# Substitutions in a minibinder against the TonB C-terminal domain

The target is a TonB family C-terminal domain from Enterobacteriaceae.

Target sequence: MPRNNTASRIPGESRVKGHLNRFKRYPADARKRARSGISVVTFTVNAAGEVIGSSLTSSSGTRSLDREAIEVLERARPLPSPPTERLKGGIYSVMMPISFDLTELSRS

Starting binder sequence: SDNEEAFKKFRDLLSKKGKDNREALKKLIRELKRELEKRASDKFDRGIINILSQMESKVDRGRISKRDIRNFAFLYKYVIEELQ

In silico complex, binder last:
Amino acid sequence: MPRNNTASRIPGESRVKGHLNRFKRYPADARKRARSGISVVTFTVNAAGEVIGSSLTSSSGTRSLDREAIEVLERARPLPSPPTERLKGGIYSVMMPISFDLTELSRS
Amino acid sequence: SDNEEAFKKFRDLLSKKGKDNREALKKLIRELKRELEKRASDKFDRGIINILSQMESKVDRGRISKRDIRNFAFLYKYVIEELQ
Repeated sequence: MPRNNTASRIPGESRVKGHLNRFKRYPADARKRARSGISVVTFTVNAAGEVIGSSLTSSSGTRSLDREAIEVLERARPLPSPPTERLKGGIYSVMMPISFDLTELSRS
Repeated sequence: SDNEEAFKKFRDLLSKKGKDNREALKKLIRELKRELEKRASDKFDRGIINILSQMESKVDRGRISKRDIRNFAFLYKYVIEELQ
């Protein structure tokens, strides 16, 4: 993981992506059925990194993948704090695609 | 906003049938993959690249779904707006 990349346009968001990826689980039923895809979630965080709201913005087509995309937000609390300049009224809203790709299973 | 209008035009294009529309879709998918690959060293972005490759294959086979169209549009917005 030796790549040093400071090209992130949103400070802190790359930390959120890495954080969620560490807590993400591939649901067993989806794994057995070789289901893959993307669940798009929208969530809000406060200055402390607490998730104060979340919703499924677009389904992957697989209920257990969608459920995990929401549940990972709870399991990974608290999230890395958002940059101060991103807070609007003390809240930062994030739309994030949570991908489930079968190749990640061969690497675990 | 301009991004929302482009998003709607993109969705309209994706919903149309035809060989030219499929080639335009594949070109856009390849474009997004290239943008992600410029910085892609983390598993989060690599997962998105792999999903985009699956979508490209579906376009070739004529098996693109309404869900695929919607999710690609969100990925397009996410990649272009976050990276730009």

All structures and binding effects described here are computed, not measured.

## Design 1: p.Gln54Glu

With p.Gln54Glu in the binder's helix 3, predicted affinity is higher than at the start. Gln54 only grazes target Ser36 and Asp101, whereas glutamate hydrogen-bonds to the target's Ser36 and Leu102 backbone and rests against Leu102. These gains appear to outweigh the like charge of nearby Asp101. This becomes the working design.

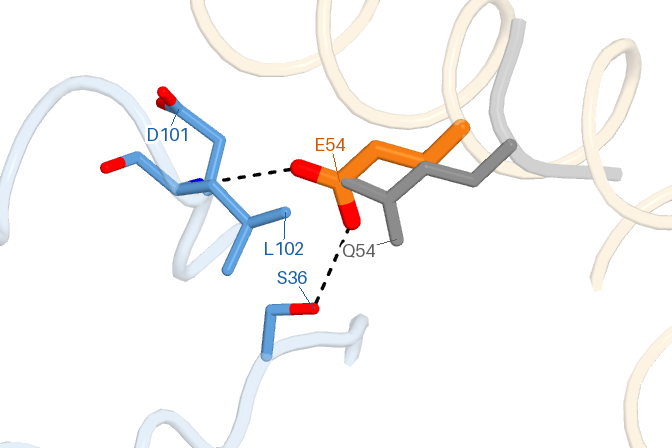
Binder p.Gln54Glu with target Ser36, Asp101 and Leu102, showing the old side chain in gray, the new in orange and target residues in blue. Here and below, any dashes link polar atoms that lie close in one sampled model; the text goes by what most predictions agree on, which may be fewer bonds.

## Design 2: p.Phe44Tyr

The helix 3 substitution p.Phe44Tyr is far inferior to the working design by the score. Phenylalanine lies against target Lys17 and Met96; tyrosine keeps only Lys17. The binder shifts, and its Glu54 loses the bond to target Leu102. The added hydroxyl may fit poorly against this largely nonpolar patch, and Phe44 stays.

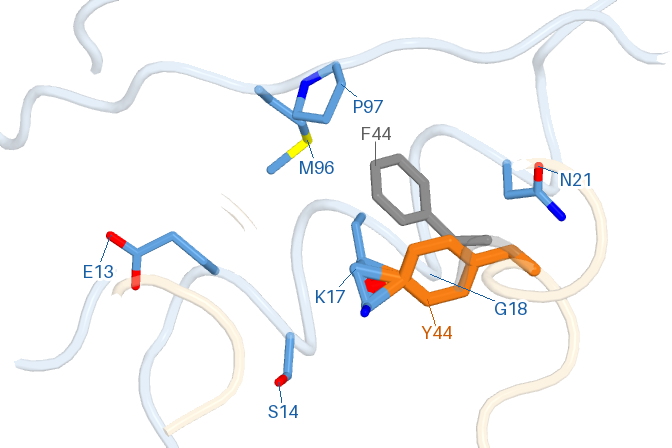
Binder p.Phe44Tyr with target Lys17, Asn21, Met96 and Pro97.

## Design 3: p.Gly47Ser

Predicted affinity is essentially unchanged by p.Gly47Ser in helix 3. Glycine scarcely reaches target Ser99 and Asp101, while serine hydrogen-bonds to both. The new bonds may only repay the cost of taking polar groups out of water. The working design keeps glycine.

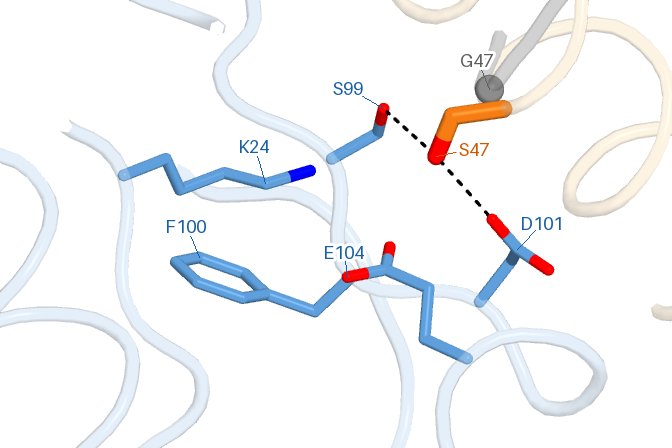
Binder p.Gly47Ser near target Ser99, Phe100 and Asp101.

## Design 4: p.Ile51Arg + p.Leu83Asn

The modelled interface deteriorates with p.Ile51Arg + p.Leu83Asn, in helices 3 and 4. Arg51 retains isoleucine's packing against target Gly37 and Ile38, adding a salt bridge to Asp101 and a hydrogen bond to Ser36. However, binder Glu54 loses its hydrogen bonds, and Asn83 gives up leucine's faint contact with target Glu13 and Lys17. Neither substitution can be blamed alone, and neither is kept.

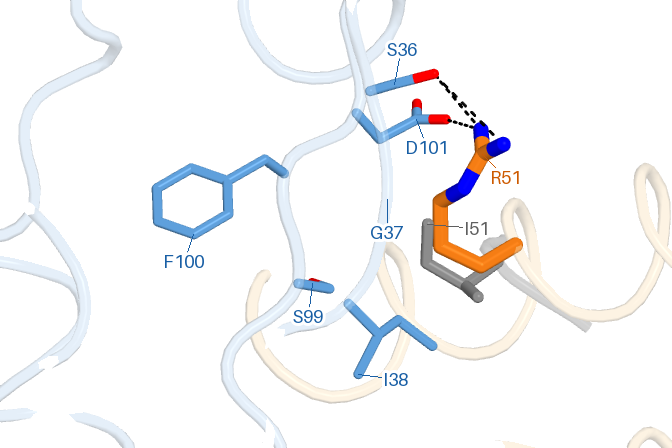
Binder p.Ile51Arg with target Ser36, Gly37, Ile38 and Asp101.

## Design 5: p.Lys43Met + p.Glu81Ala

A binder carrying p.Lys43Met + p.Glu81Ala is predicted to bind more weakly. In helix 3, Met43 brushes target Asn21, as lysine does, and also Arg107. Position 81 in helix 4 has no lasting target contact either way. The contacts do not explain the decline, and the pair is dropped.

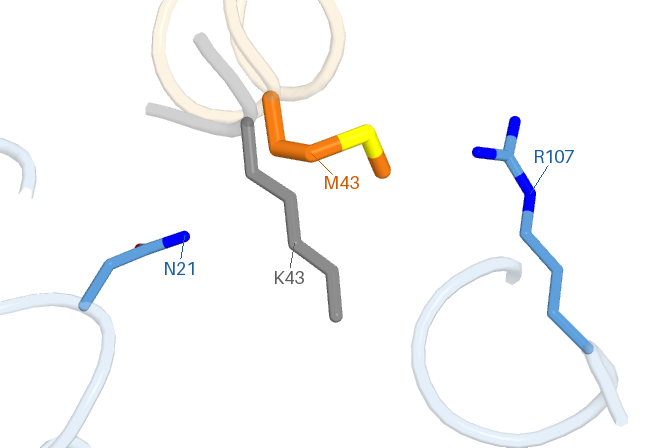
Binder p.Lys43Met near target Asn21 and Arg107.

## Design 6: p.Ser1Thr

By the score, p.Ser1Thr is about level with the working design. The position lies in the binder's N-terminal loop, where neither side chain steadily engages the target. Serine remains.

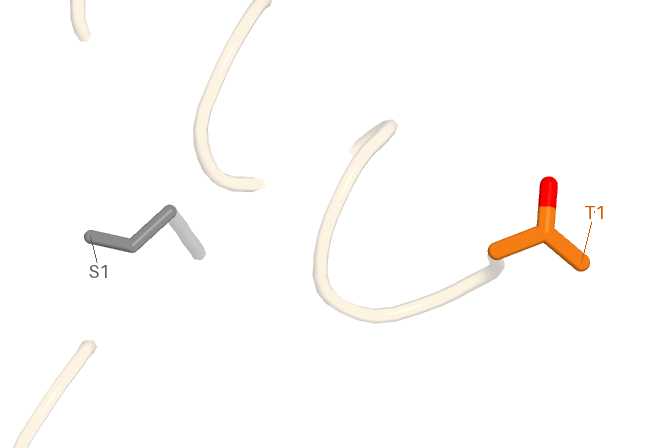
Binder p.Ser1Thr, with the old binder laid onto the new pose and no target residue close enough to draw.

## Design 7: p.Leu75Ile + p.Tyr78Phe

With p.Leu75Ile + p.Tyr78Phe in helix 4, the modelled interface improves. Ile75 keeps leucine's contact with target Ile38 but releases Pro97. Where Tyr78 meets only target Pro97, Phe78 also reaches Lys17, Met95 and Met96. Removing the hydroxyl plausibly lets the ring settle onto this nonpolar surface, although the substitutions' effects cannot be separated. Both enter the working design.

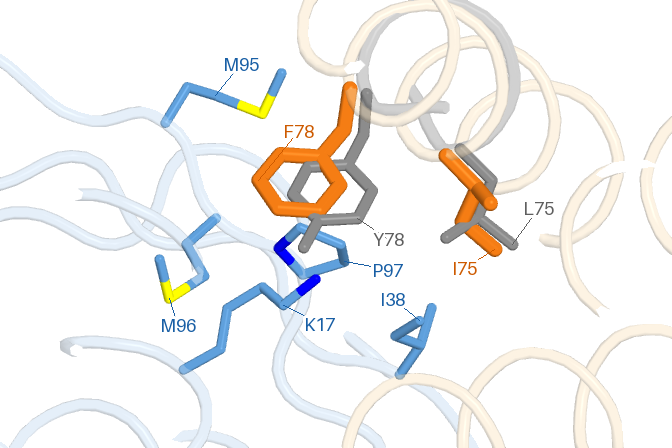
Binder p.Leu75Ile + p.Tyr78Phe with target Lys17, Ile38, Met95, Met96 and Pro97.

## Design 8: p.Gly47Arg

Predicted affinity is much lower with p.Gly47Arg. The binder can no longer be placed reliably on the target, so its new contacts are unknown. Glycine sits close to target Ser99 and Asp101, in a space that seems to admit serine but not a long, charged side chain. Gly47 is retained.

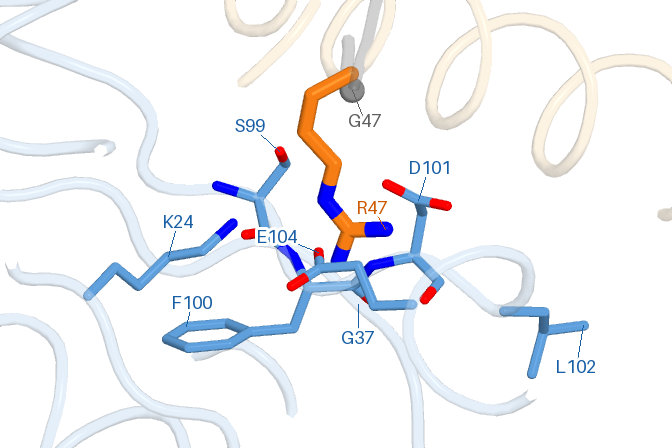
Binder p.Gly47Arg laid onto the earlier design's pose, near target Ser99, Phe100 and Asp101.

## Design 9: p.Ile51Gln + p.Glu54Arg

The helix 3 pair p.Ile51Gln + p.Glu54Arg is inferior by the score. Unlike isoleucine, Gln51 hydrogen-bonds to target Ser99 and the Phe100 backbone. Arg54 trades glutamate's bonds to target Ser36 and Leu102 for a salt bridge with Asp101, while binder Asn71 loses its bonds to target Ser58 and Ser59. The new polar contacts apparently fail to compensate, and the pair is set aside.

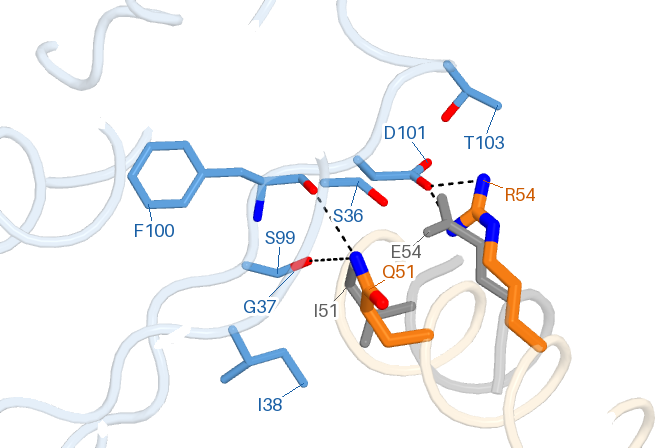
Binder p.Ile51Gln + p.Glu54Arg with target Ser36, Ser99, Phe100 and Asp101.

## Design 10: p.Glu54Arg

On its own, p.Glu54Arg gives lower predicted affinity. Arginine merely skims target Ser36 and Asp101, forfeiting glutamate's hydrogen bonds and its packing against target Leu102. Placing a positive charge near an acidic residue does not guarantee a salt bridge. Glu54 stays.

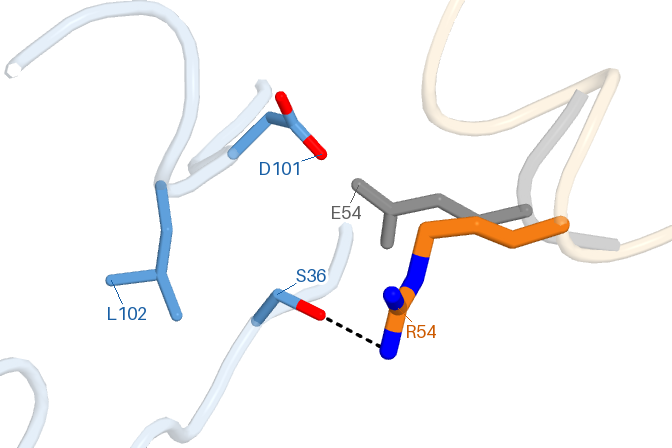
Binder p.Glu54Arg beside target Ser36, Asp101 and Leu102.

## Design 11: p.Phe44Ser + p.Ile51Gln

The modelled interface deteriorates sharply under p.Phe44Ser + p.Ile51Gln. Ser44 touches target Asn21 and bonds through its own backbone to Ser99, but the ring's packing against Lys17, Met96 and Pro97 is gone. Gln51 meets target Ile38 instead of Asp101, and binder Glu54 loses its hold on target Ser36 and Leu102. The missing ring is a plausible cause, though not an isolated one. Both substitutions are discarded.

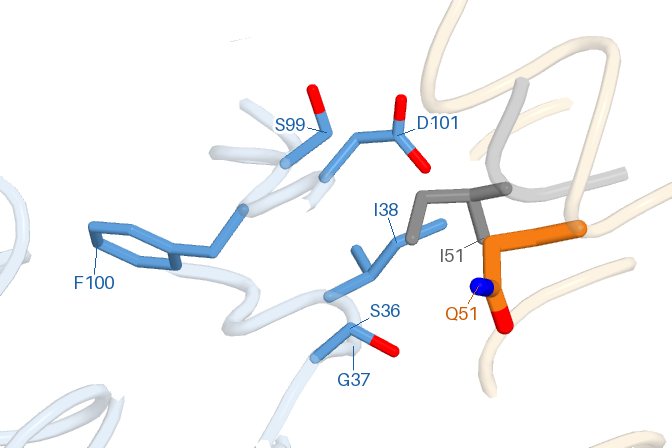
Binder p.Ile51Gln with target Gly37, Ile38 and Asp101.

## Design 12: p.Glu54Leu + p.Asn71Thr

With p.Glu54Leu + p.Asn71Thr, the binder is predicted to bind more weakly. Leu54 cannot make glutamate's hydrogen bonds and hardly reaches target Ser36. In helix 4, Thr71 still leans on target Ile38 but lacks asparagine's bonds to Ser58 and the backbones of Ile38 and Ser59. Either loss could matter, and the working design is unchanged.

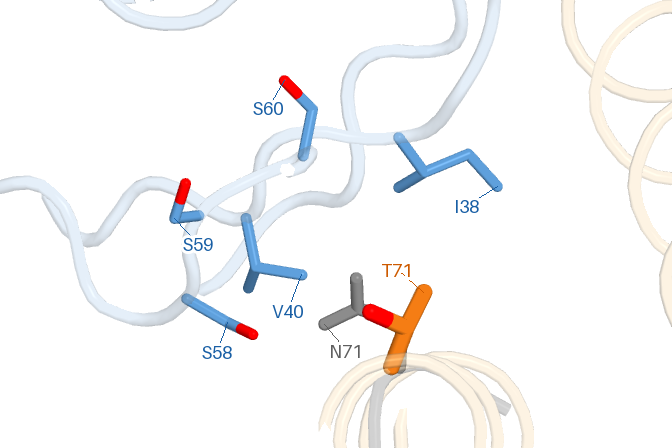
Binder p.Asn71Thr with target Ile38, Ser58 and Ser59.

## Design 13: p.Phe74His

In helix 4, p.Phe74His proves inferior by the score. Phenylalanine spans the target's strand residues Val40, Thr57, Ser58 and Met95, whereas histidine retains only Val40 and Met95. Binder Glu54 also disengages from target Ser36 and Leu102. The smaller, more polar ring probably covers the strands less well and is not adopted.

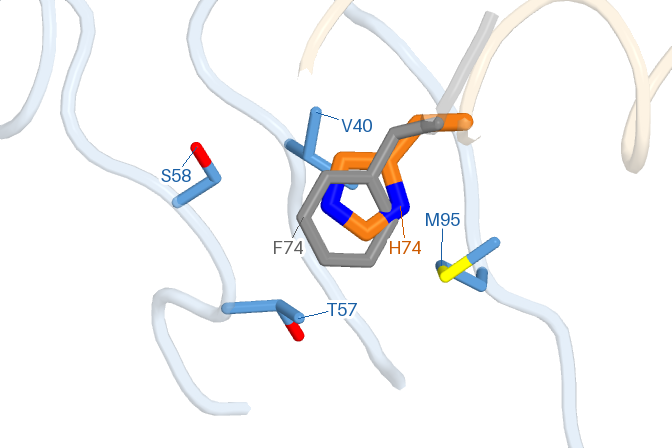
Binder p.Phe74His with target Val40, Thr57, Ser58 and Met95.

## Design 14: p.Glu54Met

The substitution p.Glu54Met leaves predicted affinity about the same. Methionine rests against target Ser36 without glutamate's hydrogen bonds to Ser36 and Leu102. This suggests that packing can stand in for those bonds. The working design keeps glutamate.

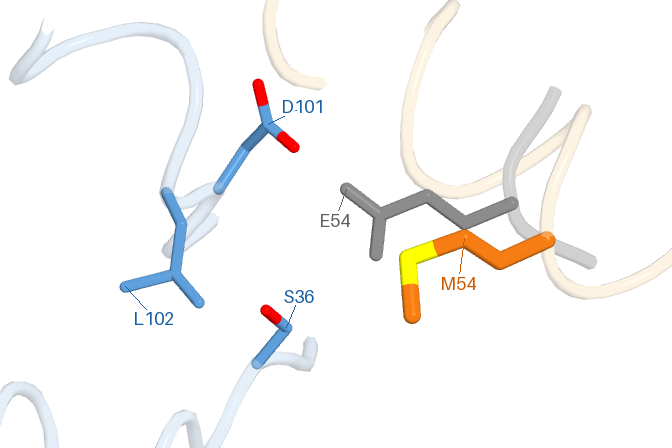
Binder p.Glu54Met beside target Ser36, Asp101 and Leu102.

## Design 15: p.Phe44Pro + p.Glu54Lys

Predicted affinity is lower for p.Phe44Pro + p.Glu54Lys. Pro44 abandons the target's Lys17, Met96 and Pro97, and Lys54 exchanges glutamate's contacts for a salt bridge to target Asp101. The binder shifts, its Asp45 gaining a bond to target Ser99 as its Asn71 loses the bond to target Ser58. Proline may also disturb helix 3. Neither substitution is kept.

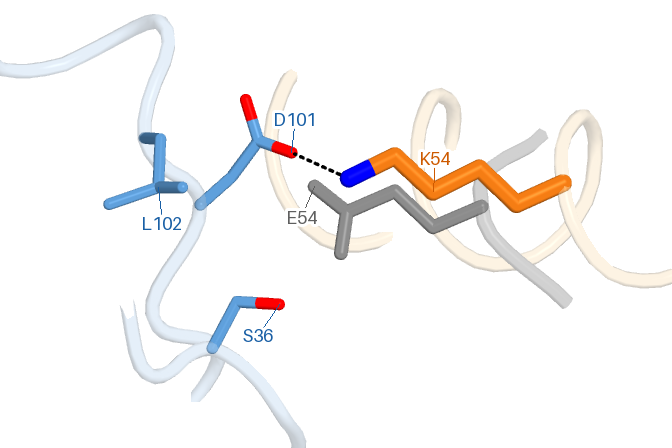
Binder p.Glu54Lys beside target Ser36, Asp101 and Leu102.

## Design 16: p.Asp45His

With p.Asp45His in helix 3, the binder is predicted to bind far more weakly. Aspartate forms a salt bridge with target Lys17, while the histidine variant yields no trustworthy bound arrangement. Loss of the negative charge is a likely reason, though the ring's bulk could contribute. Asp45 remains.

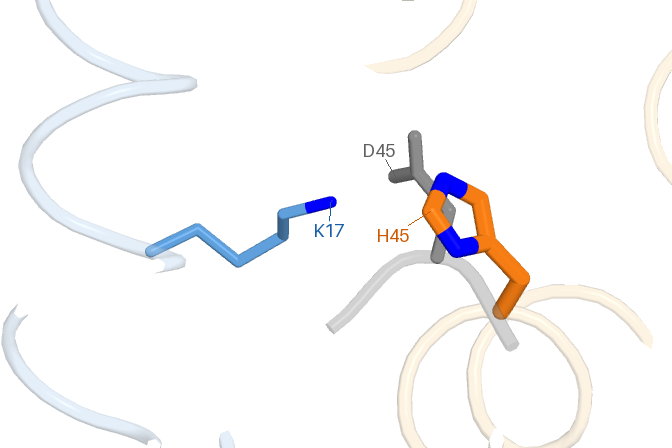
Binder p.Asp45His with target Lys17.

## Design 17: p.Arg67Tyr

The modelled interface deteriorates with p.Arg67Tyr in helix 4. Arginine lies along the target's loop at Ser60 and Gly61, and tyrosine keeps these contacts while adding Ser59. The contacts therefore leave the result unexplained. Arg67 is retained.

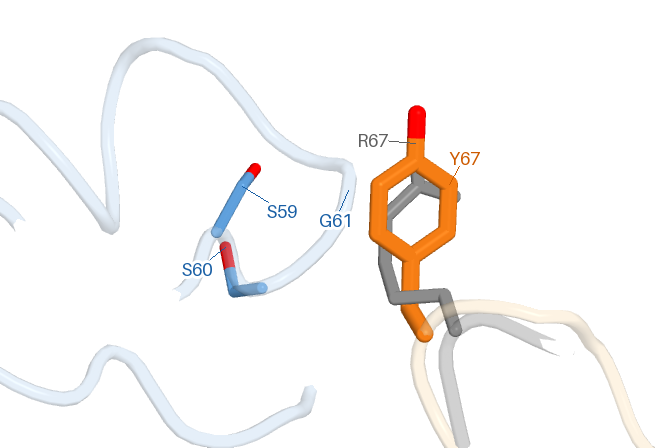
Binder p.Arg67Tyr with target Ser59, Ser60 and Gly61.

## Design 18: p.Ser15Glu + p.Phe74Tyr

The combination p.Ser15Glu + p.Phe74Tyr is superior by the score. Position 15 in helix 1 has no stable target contact before or after, and Tyr74 covers target Val40, Thr57, Ser58 and Met95 just as phenylalanine does. A hydroxyl may suit this partly polar surface, or glutamate may stabilize its helix, but the contacts support no firm explanation. Both are carried forward.

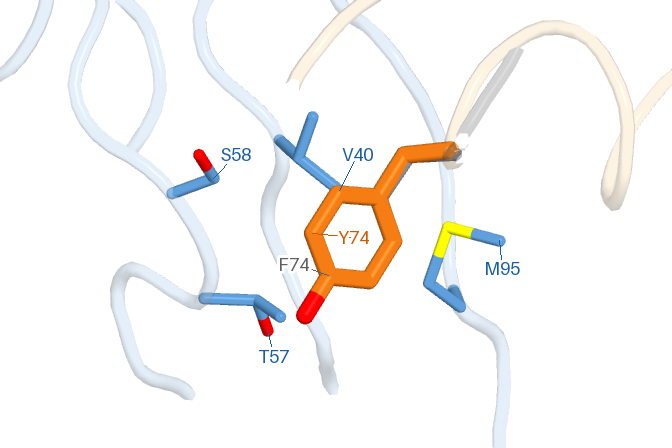
Binder p.Phe74Tyr with target Val40, Thr57, Ser58 and Met95.

## The resulting binder

Design 18 is the best overall and is predicted to bind far more tightly than the start. It carries p.Ser15Glu + p.Gln54Glu + p.Phe74Tyr + p.Leu75Ile + p.Tyr78Phe.

Final sequence: SDNEEAFKKFRDLLEKKGKDNREALKKLIRELKRELEKRASDKFDRGIINILSEMESKVDRGRISKRDIRNFAYIYKFVIEELQ

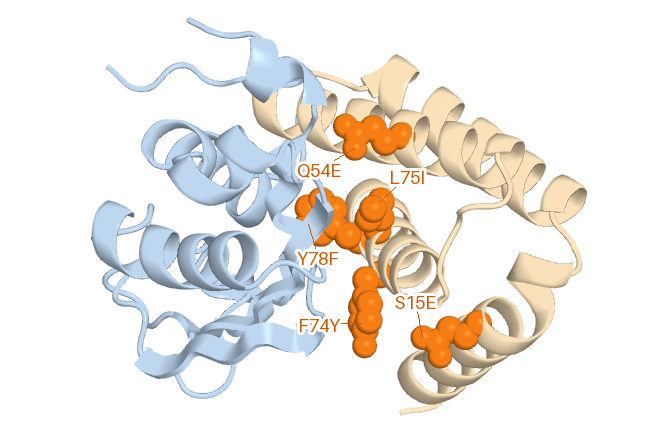
The final complex, with the target pale blue, the binder pale orange and side chains that differ from the start as orange spheres.

## What this target wants from a binder

On helix 3, the predictions favor phenylalanine at 44 against target Lys17, Met96 and Pro97, with aspartate at 45 pairing with Lys17. They prefer a small residue at 47, and at 54 either glutamate bonding to target Ser36 and Leu102 or methionine resting on Ser36. Isoleucine appears suitable at 51, though its replacements come only in pairs.

On helix 4, they favor arginine at 67, hydrogen-bonding asparagine at 71, and tyrosine or phenylalanine at 74 across the target's strands. Binder Ile75 and Phe78 together cover target Ile38 and the stretch from Met95 to Pro97.

The predictions weigh most against tyrosine at 44, arginine at 47, histidine at 45, and serine at 44 combined with glutamine at 51. They also disfavor arginine at 54, tyrosine at 67, histidine at 74, and new polar contacts that come at the expense of existing hydrogen bonds.